# Redesigning a Minibinder Against a Rhodanese-like Domain

## The two sequences

The target is a rhodanese-like domain-containing protein from a candidate-phylum bacterium; the sequence shown may be one domain of a longer protein.

Target sequence: MPHSRSKFTFMTPPQHLDSLDPETFFAWQHKLEGIVIDVRSPLETAQGTLTKDTLEFNLYDPLFTSKIKTLDPTKHYFLYCATGNRSKAAKQLMSALGCTFVVDLQGGIVRARSEGF

The binder is an 82-residue minibinder.

Starting binder sequence: MKLLGIKPPKKQVKNIIKAFRKIKDPAINGPGREEWGVVFTLLFLLLIDNREKISKKEFKEIEKDFKKFLKQAKKDLKKKLQ

Predicted complex (target, then binder):
């Protein structure tokens, strides 16, 4: 079956600024020991984050940009929000400020949970 | 006056300009438009704080683009309040 013989293509590492489906996002976050950033509001993050080590950088916080500047720009960053729009925009700012690997969760945590993640 | 207080090196200012120009265009006119507007504004504030690293001609174009964005944002807000 053609589907099974091409599995090496799903092992291709994500690239800087990719938007990743949930399966790819979580697999590579684990493999790269990537730093997870939740860019949702405090009311949203109070209900729980993906991991206990998730950084909570609210996109609408006036200090958002200065918080991004404290990050080690050489690390692997995995951004998410509720539906994907905030994290998709936030990754562009992180890249402009020098981060060399930033990816986001397509469809956000809502999609991820609907798919069993 | 410094709005964000962030002084990136000149090479990073060039990257900020690239991001600003990438975002000004139709990507703002779809799903996530408000979120893109926030990032566009933050990039502009970074450029204001670092205007001495930018030519006067290029900074005038940056200001023109941001004024256009503000006009559209005001129009969108007025529509939502009707």
């Amino acid at each position: 079956m053609p589907h099974s013989r091409s599995k090496f293509t799903f092992m291709t590492p994500p690239q800087h600024l990719d938007s990743l489906d949930p399966e790819t996002f979580f697999a590579w976050q684990h493999k790269l020991e990537g730093i997870v950033i939740d860019v949702r509001s405090p009311l949203e993050t109070a209900q729980g984050t993906l991991t206990k080590d998730t950084l909570e950088f609210n996109l609408y916080d006036p200090l958002f940009t200065s918080k991004i500047k404290t990050l080690d720009p050489t690390k692997h960053y995995f951004l998410y929000c509720a539906t994907g729009n905030r994290s998709k925009a936030a990754k562009q700012l992180m890249s402009a400020l020098g981060c060399t690997f930033v990816v986001d969760l397509q469809g956000g945590i809502v999609r991820a949970r609907s798919e069993g993640f | 006056m410094k709005l964000l207080g962030i002084k990136p090196p000149k090479k990073q200012v060039k990257n900020i300009i690239k991001a600003f120009r990438k975002i000004k265009d139709p990507a703002i006119n779809g799903p996530g438009r408000e979120e893109w507007g926030v990032v566009f504004t933050l990039l502009f504030l970074l450029l204001i704080d670092n205007r001495e690293k930018i030519s006067k001609k290029e900074f005038k174009e940056i200001e023109k683009d941001f004024k256009k964005f503000l006009k559209q944002a005001k129009k969108d807000l007025k529509k939502k309040l009707q």

## The site

The structures and the outcomes below were all computed; nothing here was measured, and whether any of these designs binds is unknown.

The starting binder met the target with an N-terminal loop and two helices. In the loop, L4 and I6 lay against the target's T65, and I6 also reached K69. In helix 1, Q12 hydrogen-bonded to K69 and to the backbone of L97, I16 touched A96, and K22 hydrogen-bonded to Q92.

Helix 2 supplied most of the remaining surface. E35 sat by N85 and R86, W36 covered K88, A89 and Q92, and V38 met L59 and Y60. Further along, V39 touched A89 and L93, L42 and L43 both touched L93, and L46 met T65. The target's side of this interface was therefore largely nonpolar, with charged and polar residues around it.

Each round below made two substitutions in the baseline, meaning the best design so far.

## 1. I6L and L43I

When I6L and L43I were modeled together, the complex with the target was predicted to be strongly destabilized. The baseline stayed as it was. Both new side chains kept their predecessors' contacts: L6 with T65 and K69, I43 with L93. The losses were elsewhere, as L4 and L46 came away from T65 and K22 lost its hydrogen bond to Q92. Leucine and isoleucine are equally greasy but differently branched, so a change of shape may have disturbed the fit; the pair does not show which substitution mattered.

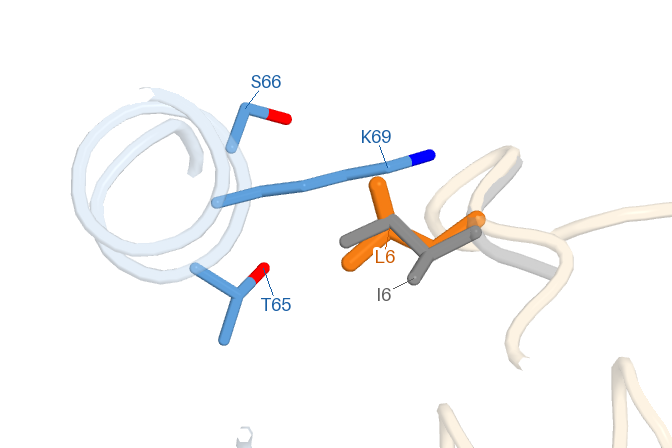
I6L in the binder's loop, near target residues T65, S66 and K69, with the old side chain gray, the new one orange and the target blue. In every panel, a dashed line is a polar contact in that particular model; the discussion ignores those that don't recur across predictions.

## 2. K22V and W36Y

After K22V and W36Y, the binder was predicted to show a loss in affinity relative to the baseline, which was kept. In helix 1, K22 had hydrogen-bonded to Q92; V22 had no lasting contact. In helix 2, Y36 still met K88 and A89 but no longer Q92. I23 moved onto Q92, while L4 and L46 lost T65 and V39 lost L93. Valine cannot form the side-chain hydrogen bond that lysine made, which probably contributed, though W36Y may have as well.

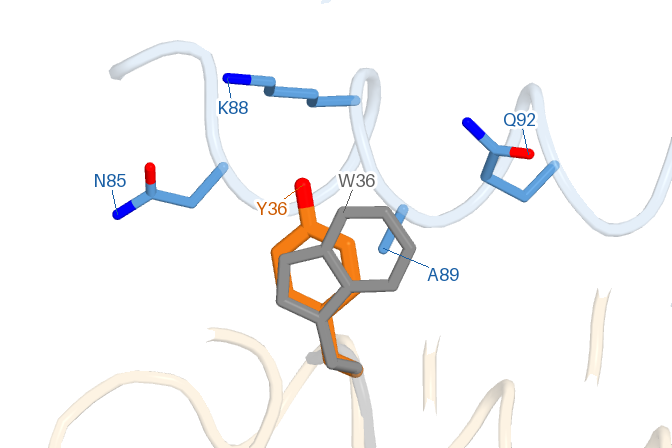
W36Y in helix 2, with target residues N85, K88, A89 and Q92.

## 3. K22R and V39I

In the event of K22R and V39I, affinity for the target was predicted to decrease, so neither substitution was carried forward. Yet R22 kept the hydrogen bond to Q92, and I39, one carbon larger than valine, touched more of the target: L59 and A90 as well as A89 and L93. I23 also gained Q92. Against this, L4 lost T65 and L42 lost L93. The contacts do not clearly explain the result, which is a useful warning that a longer list of contacts need not mean a better predicted binder.

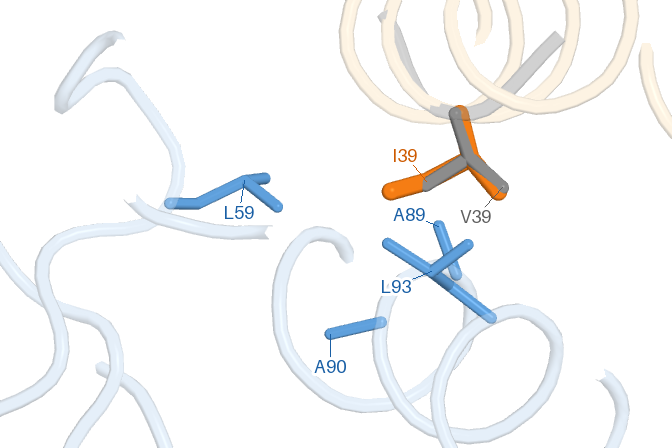
V39I in helix 2, with target residues L59, A89, A90 and L93.

## 4. K22Q and L43I

Entry for the K22Q and L43I variant of this binder. Predicted verdict: badly impaired binder, with the baseline unchanged. Q22 made only faint contact with L17 and Q92, without the hydrogen bond, and I43 had a weaker hold on L93 than L43 had. Q12 swapped its bond to K69 for one to the backbone of A96 and left L97, while I6 lost T65. New contacts from I23 to Q92 and L46 to L97 did not compensate. Glutamine is shorter than lysine and uncharged, which may be why the bond to Q92 was lost.

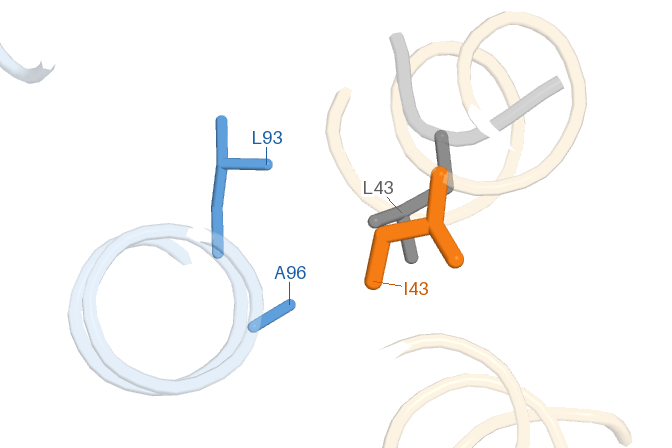
L43I in helix 2, with target residues L93 and A96.

## 5. L42I and L46F

Applied to the baseline, L42I and L46F were predicted to disfavor binding strongly, and the baseline stood. Both residues lie in helix 2. I42 kept L93 and added T65, whereas F46 gave up T65 for L97. Phenylalanine is bulkier than leucine, so position 46 may lack room for it without a shift, but L42I was present too and the blame cannot be divided.

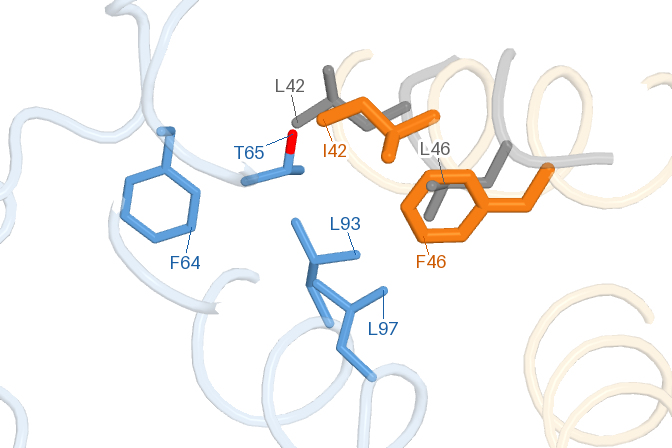
L42I and L46F in helix 2, with target residues F64, T65, L93 and L97.

## 6. Q12R and P26K

The binder was altered by Q12R and P26K, both in helix 1. Its grip on the target was predicted to be tightened, and the variant became the new baseline. R12 stayed against L97 but lost both of Q12's hydrogen bonds and brought its positive charge near that of K69, which should be a cost. K26, like P26, had no lasting target contact. I23 gained Q92, while L4 lost T65 and I16 loosened from A96. The contacts do not account for the improvement, and neither substitution can claim it alone.

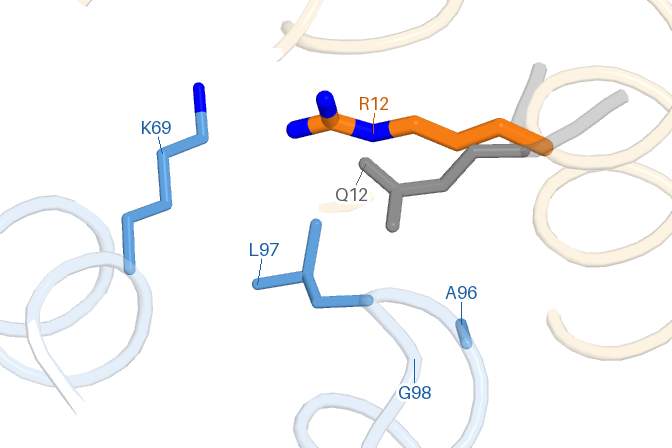
Q12R in helix 1, with target residues K69, A96, L97 and G98.

## 7. M1Y and I16M

When M1Y and I16M were modeled, the complex was predicted to be essentially unaffected, and the baseline was retained. Y1, at the start of the loop, only grazed K69, where M1 had touched nothing steadily. In helix 1, M16 made firmer contact with A96 than I16 had. R12 moved away from K69, and I23 lost Q92. Methionine is nonpolar like isoleucine, which may be why the swap was tolerated.

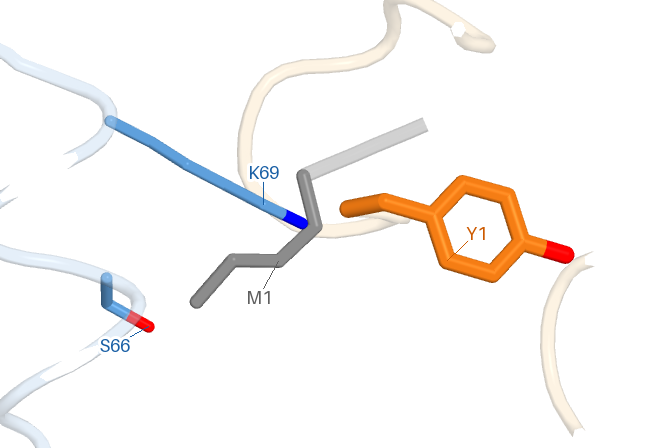
M1Y at the start of the binder, with target residues S66 and K69.

## 8. W36L and V39S

After W36L and V39S, the binder was predicted to show a large loss in affinity relative to the baseline, which did not change. Before, W36 had covered K88, A89 and Q92, and V39 had touched A89 and L93. Afterward the model could not place the binder reliably, so no new contacts can be read. Leucine lacks tryptophan's broad aromatic face and serine is small and polar, so this part of helix 2 probably lost much of its nonpolar cover.

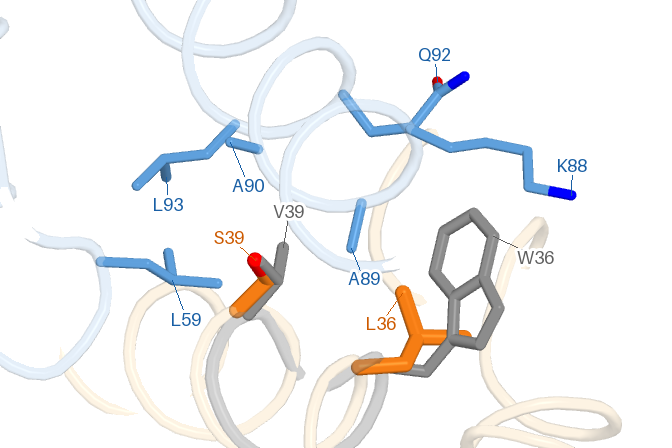
W36L and V39S, with the variant laid onto the earlier design's pose, near target residues L59, K88, A89, A90, Q92 and L93.

## 9. I6L and P8F

In the event of I6L and P8F, affinity for the target was predicted to increase, and both substitutions entered the new baseline. In the preceding baseline, neither loop residue had a steady target contact. Now L6 met T65, and F8 lay against K69 and L97. I16 also gained L97, and R12 was no longer close to K69. Phenylalanine offers far more nonpolar surface than proline, a likely help beside L97, though the two substitutions were not separated.

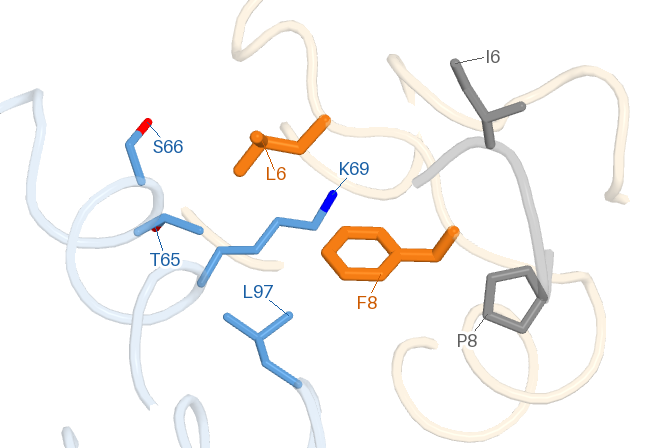
I6L and P8F in the loop, with the old binder laid onto the new pose, near target residues T65, S66, K69 and L97.

## 10. G32N and E63K

Entry for the G32N and E63K variant of this binder. Predicted verdict: equivalent binder, so the baseline was left alone. G32, in the loop before helix 2, had touched nothing steadily; N32 hydrogen-bonded to N85 and lay against it. Position 63, in helix 3, had no lasting target contact before or after. The new polar contact perhaps added little because such bonds replace ones already made with water.

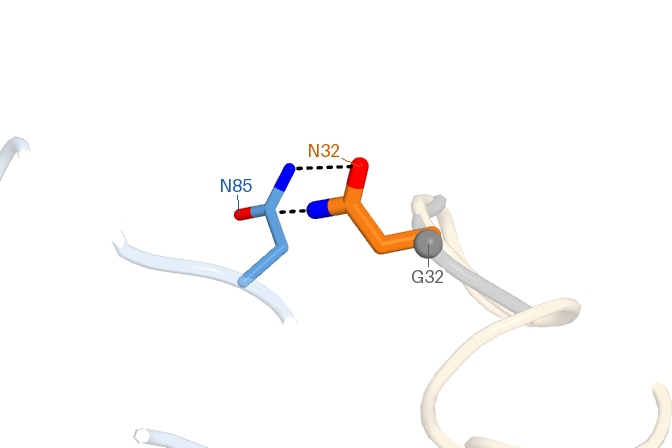
G32N in the loop before helix 2, with target residue N85.

## 11. L6N and V39L

Applied to the baseline, L6N and V39L were predicted to disfavor binding strongly; the baseline held. L6 had rested on T65 and V39 on A89. The variant had no dependable modeled position, so its contacts cannot be described. Asparagine is polar where leucine had offered a greasy surface, a plausible cause, but V39L may have contributed.

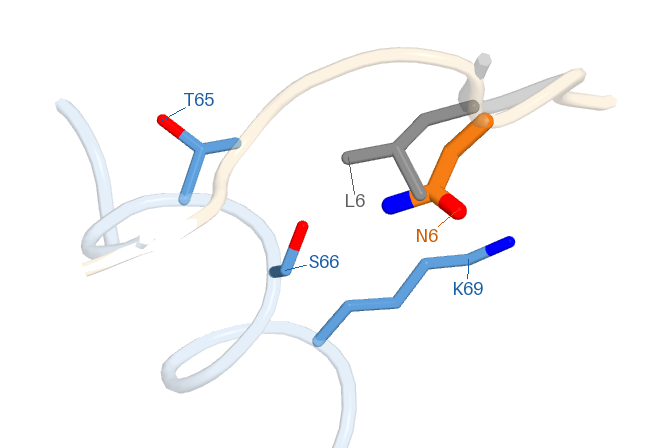
L6N in the loop, with the variant laid onto the earlier design's pose, near target residues T65, S66 and K69.

## 12. L4A and E35R

The binder was altered by L4A and E35R. Its grip on the target was predicted to be greatly loosened, and the baseline remained. In the loop, L4 had touched T65; A4 did not reach it. At helix 2, R35 still lay against N85 and R86, but its positive charge now sat close to that of R86. Repulsion there probably hurt, where glutamate's negative charge suits an arginine neighbor, though the loss at position 4 came at the same time.

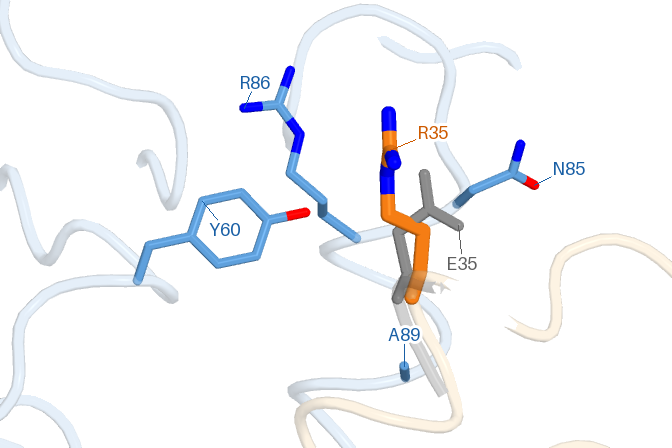
E35R in helix 2, with target residues Y60, N85, R86 and A89.

## 13. F8Y and I16A

When F8Y and I16A were modeled, the complex was predicted to be strongly destabilized, and the baseline was kept. Y8 held on to both K69 and L97. A16, in helix 1, lost L97 and only brushed A96. I23 also let go of Q92, and L46 shifted from T65 to L97. Alanine is much smaller than isoleucine, so lost nonpolar contact at position 16 is a likely factor, without clearing F8Y.

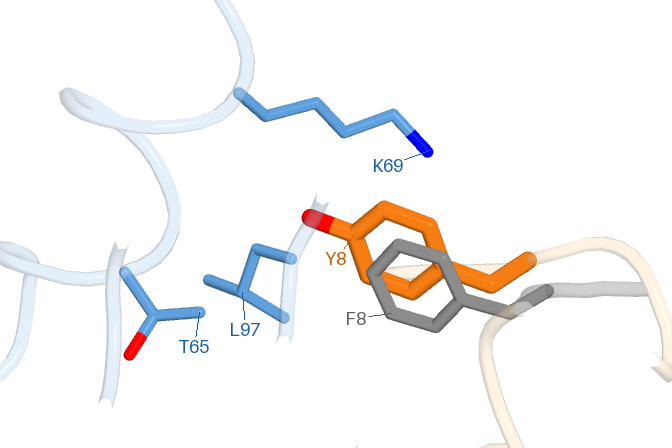
F8Y in the loop, with target residues T65, K69 and L97.

## 14. K7I and R12Q

After K7I and R12Q, the binder was predicted to show parity in affinity with the baseline, which stayed in place. K7's backbone had hydrogen-bonded to K69; I7 lost that bond and kept only a slight touch. R12's side chain had bonded to the backbone of L97, and Q12 bonded instead to the backbone of A96 while still resting on L97. Both are long polar side chains, which may explain why either could serve here.

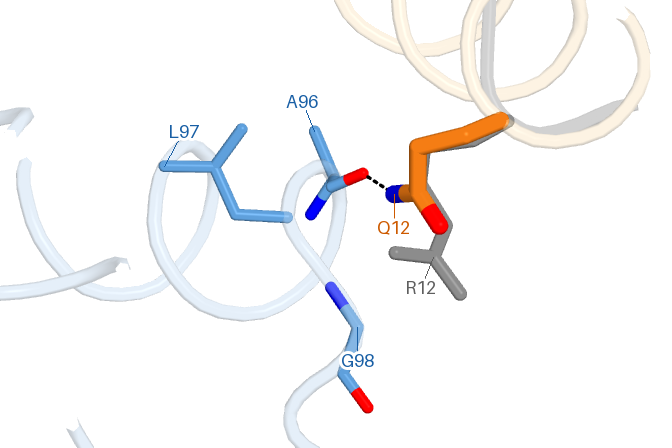
R12Q in helix 1, with target residues A96, L97 and G98.

## 15. L4F and L6F

In the event of L4F and L6F, affinity for the target was predicted to stay put, and the baseline was not replaced. F4 kept its contact with T65. F6 kept T65 and added S66 and K69, while I16 lost L97. Phenylalanine is nonpolar like leucine, so the loop probably preserved its greasy contact with T65.

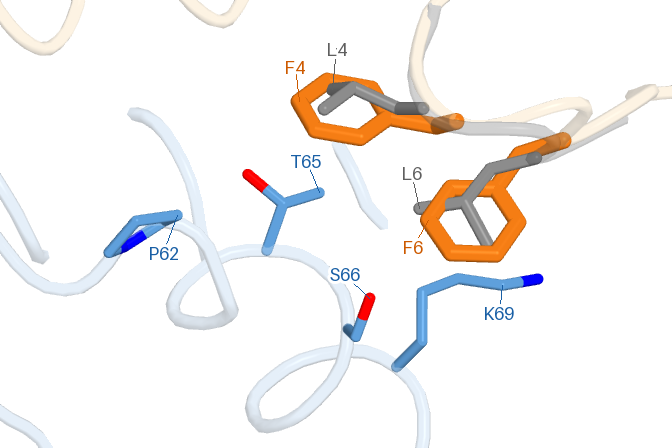
L4F and L6F in the loop, with target residues P62, T65, S66 and K69.

## 16. W36E and L43W

Entry for the W36E and L43W variant of this binder. Predicted verdict: badly impaired binder, and the baseline persisted. W36 had covered K88, A89 and Q92, and L43 had touched L93. The model gave no trustworthy placement afterward. Glutamate could in principle attract K88, but it lacks tryptophan's large nonpolar surface, which is probably the greater loss; L43W may also have done harm.

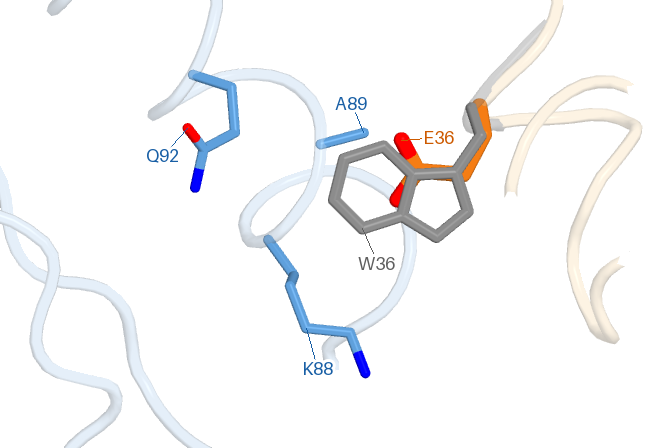
W36E in helix 2, with the variant laid onto the earlier design's pose, near target residues K88, A89 and Q92.

## 17. L4F and L46F

Applied to the baseline, L4F and L46F were predicted to disfavor binding strongly, so the baseline was kept. F46 touched T65, L93 and L97, more than L46 had. The loop paid for it: F4 and L6 lost T65, F8 lost K69, and I16 in helix 1 lost L97. Since L4F had been tolerated alongside L6F, the bulk of F46 is the likelier cause, though it was not tested alone.

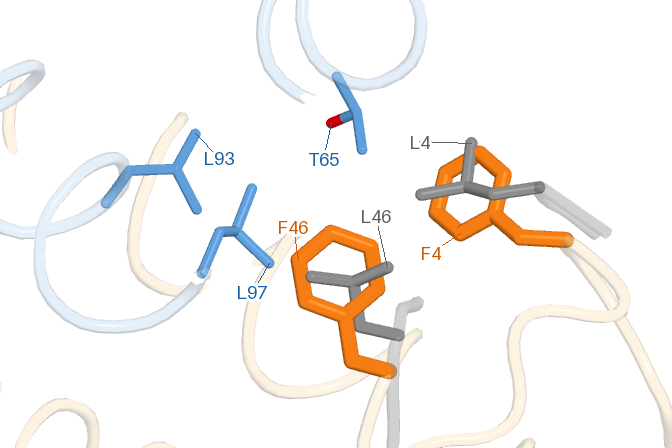
L4F and L46F, with target residues T65, L93 and L97.

## 18. F8Y and L43N

The binder was altered by F8Y and L43N. Its grip on the target was predicted to be greatly loosened, and the baseline stood. F8 had rested on K69 and L97, and L43 on L93. No reliable position was modeled for the variant. Asparagine puts a polar group where leucine had met L93, a probable penalty, with F8Y again a possible contributor.

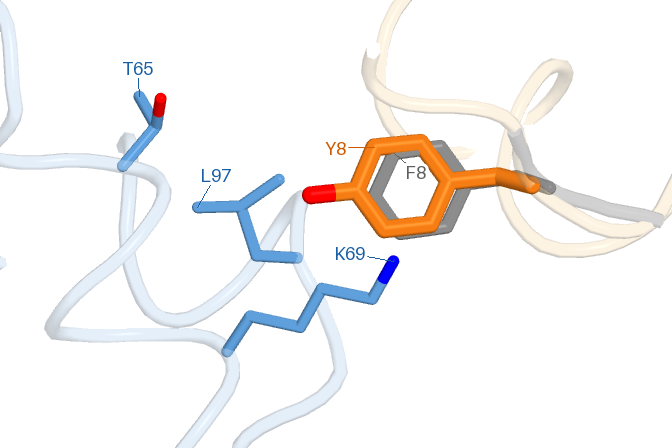
F8Y in the loop, with target residues T65, K69 and L97.

## The final design

The best design was the one from round 9, carrying I6L, P8F, Q12R and P26K. It was predicted to bind far better than the starting binder, and its interface was modeled with confidence.

Final binder sequence: MKLLGLKFPKKRVKNIIKAFRKIKDKAINGPGREEWGVVFTLLFLLLIDNREKISKKEFKEIEKDFKKFLKQAKKDLKKKLQ

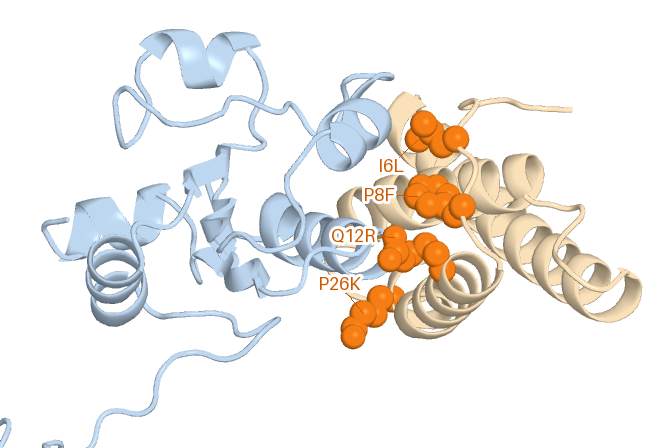
The whole final complex, with the target pale blue, the binder pale orange and the side chains that differ from the start shown as orange spheres.

## What this target wants from a binder

The predictions favor a nonpolar loop and a nonpolar face on helix 2, with a few polar residues around them. Most substitutions were tested in pairs, so these lessons are leanings rather than proofs.

In the loop, positions 4 and 6 favor large nonpolar side chains against T65: leucine or phenylalanine served at both, while pairs containing alanine at 4 or asparagine at 6 fared badly. Position 8 favors phenylalanine over K69 and L97; both pairs with tyrosine there did poorly, but each had a suspect partner.

In helix 1, position 12 accepts arginine or glutamine beside L97. Position 16 favors isoleucine or methionine over alanine. Position 22 is best left as lysine, bonded to Q92, since every pair that changed it was predicted to be worse, even when arginine kept the bond.

In helix 2, tryptophan at 36 is the clearest preference: tyrosine, leucine and glutamate all came with losses. Valine at 39 and leucine at 43, near A89 and L93, also belonged to the better design each time they were changed. Leucine at 46 is favored over phenylalanine, which failed in two different pairs. Glutamate at 35 suits R86.

What to avoid is polar or shrunken side chains on the nonpolar face, extra bulk at position 46, and positive charge beside R86. Nor should added contacts be trusted by themselves: several variants gained some and were still predicted to bind no better, or worse.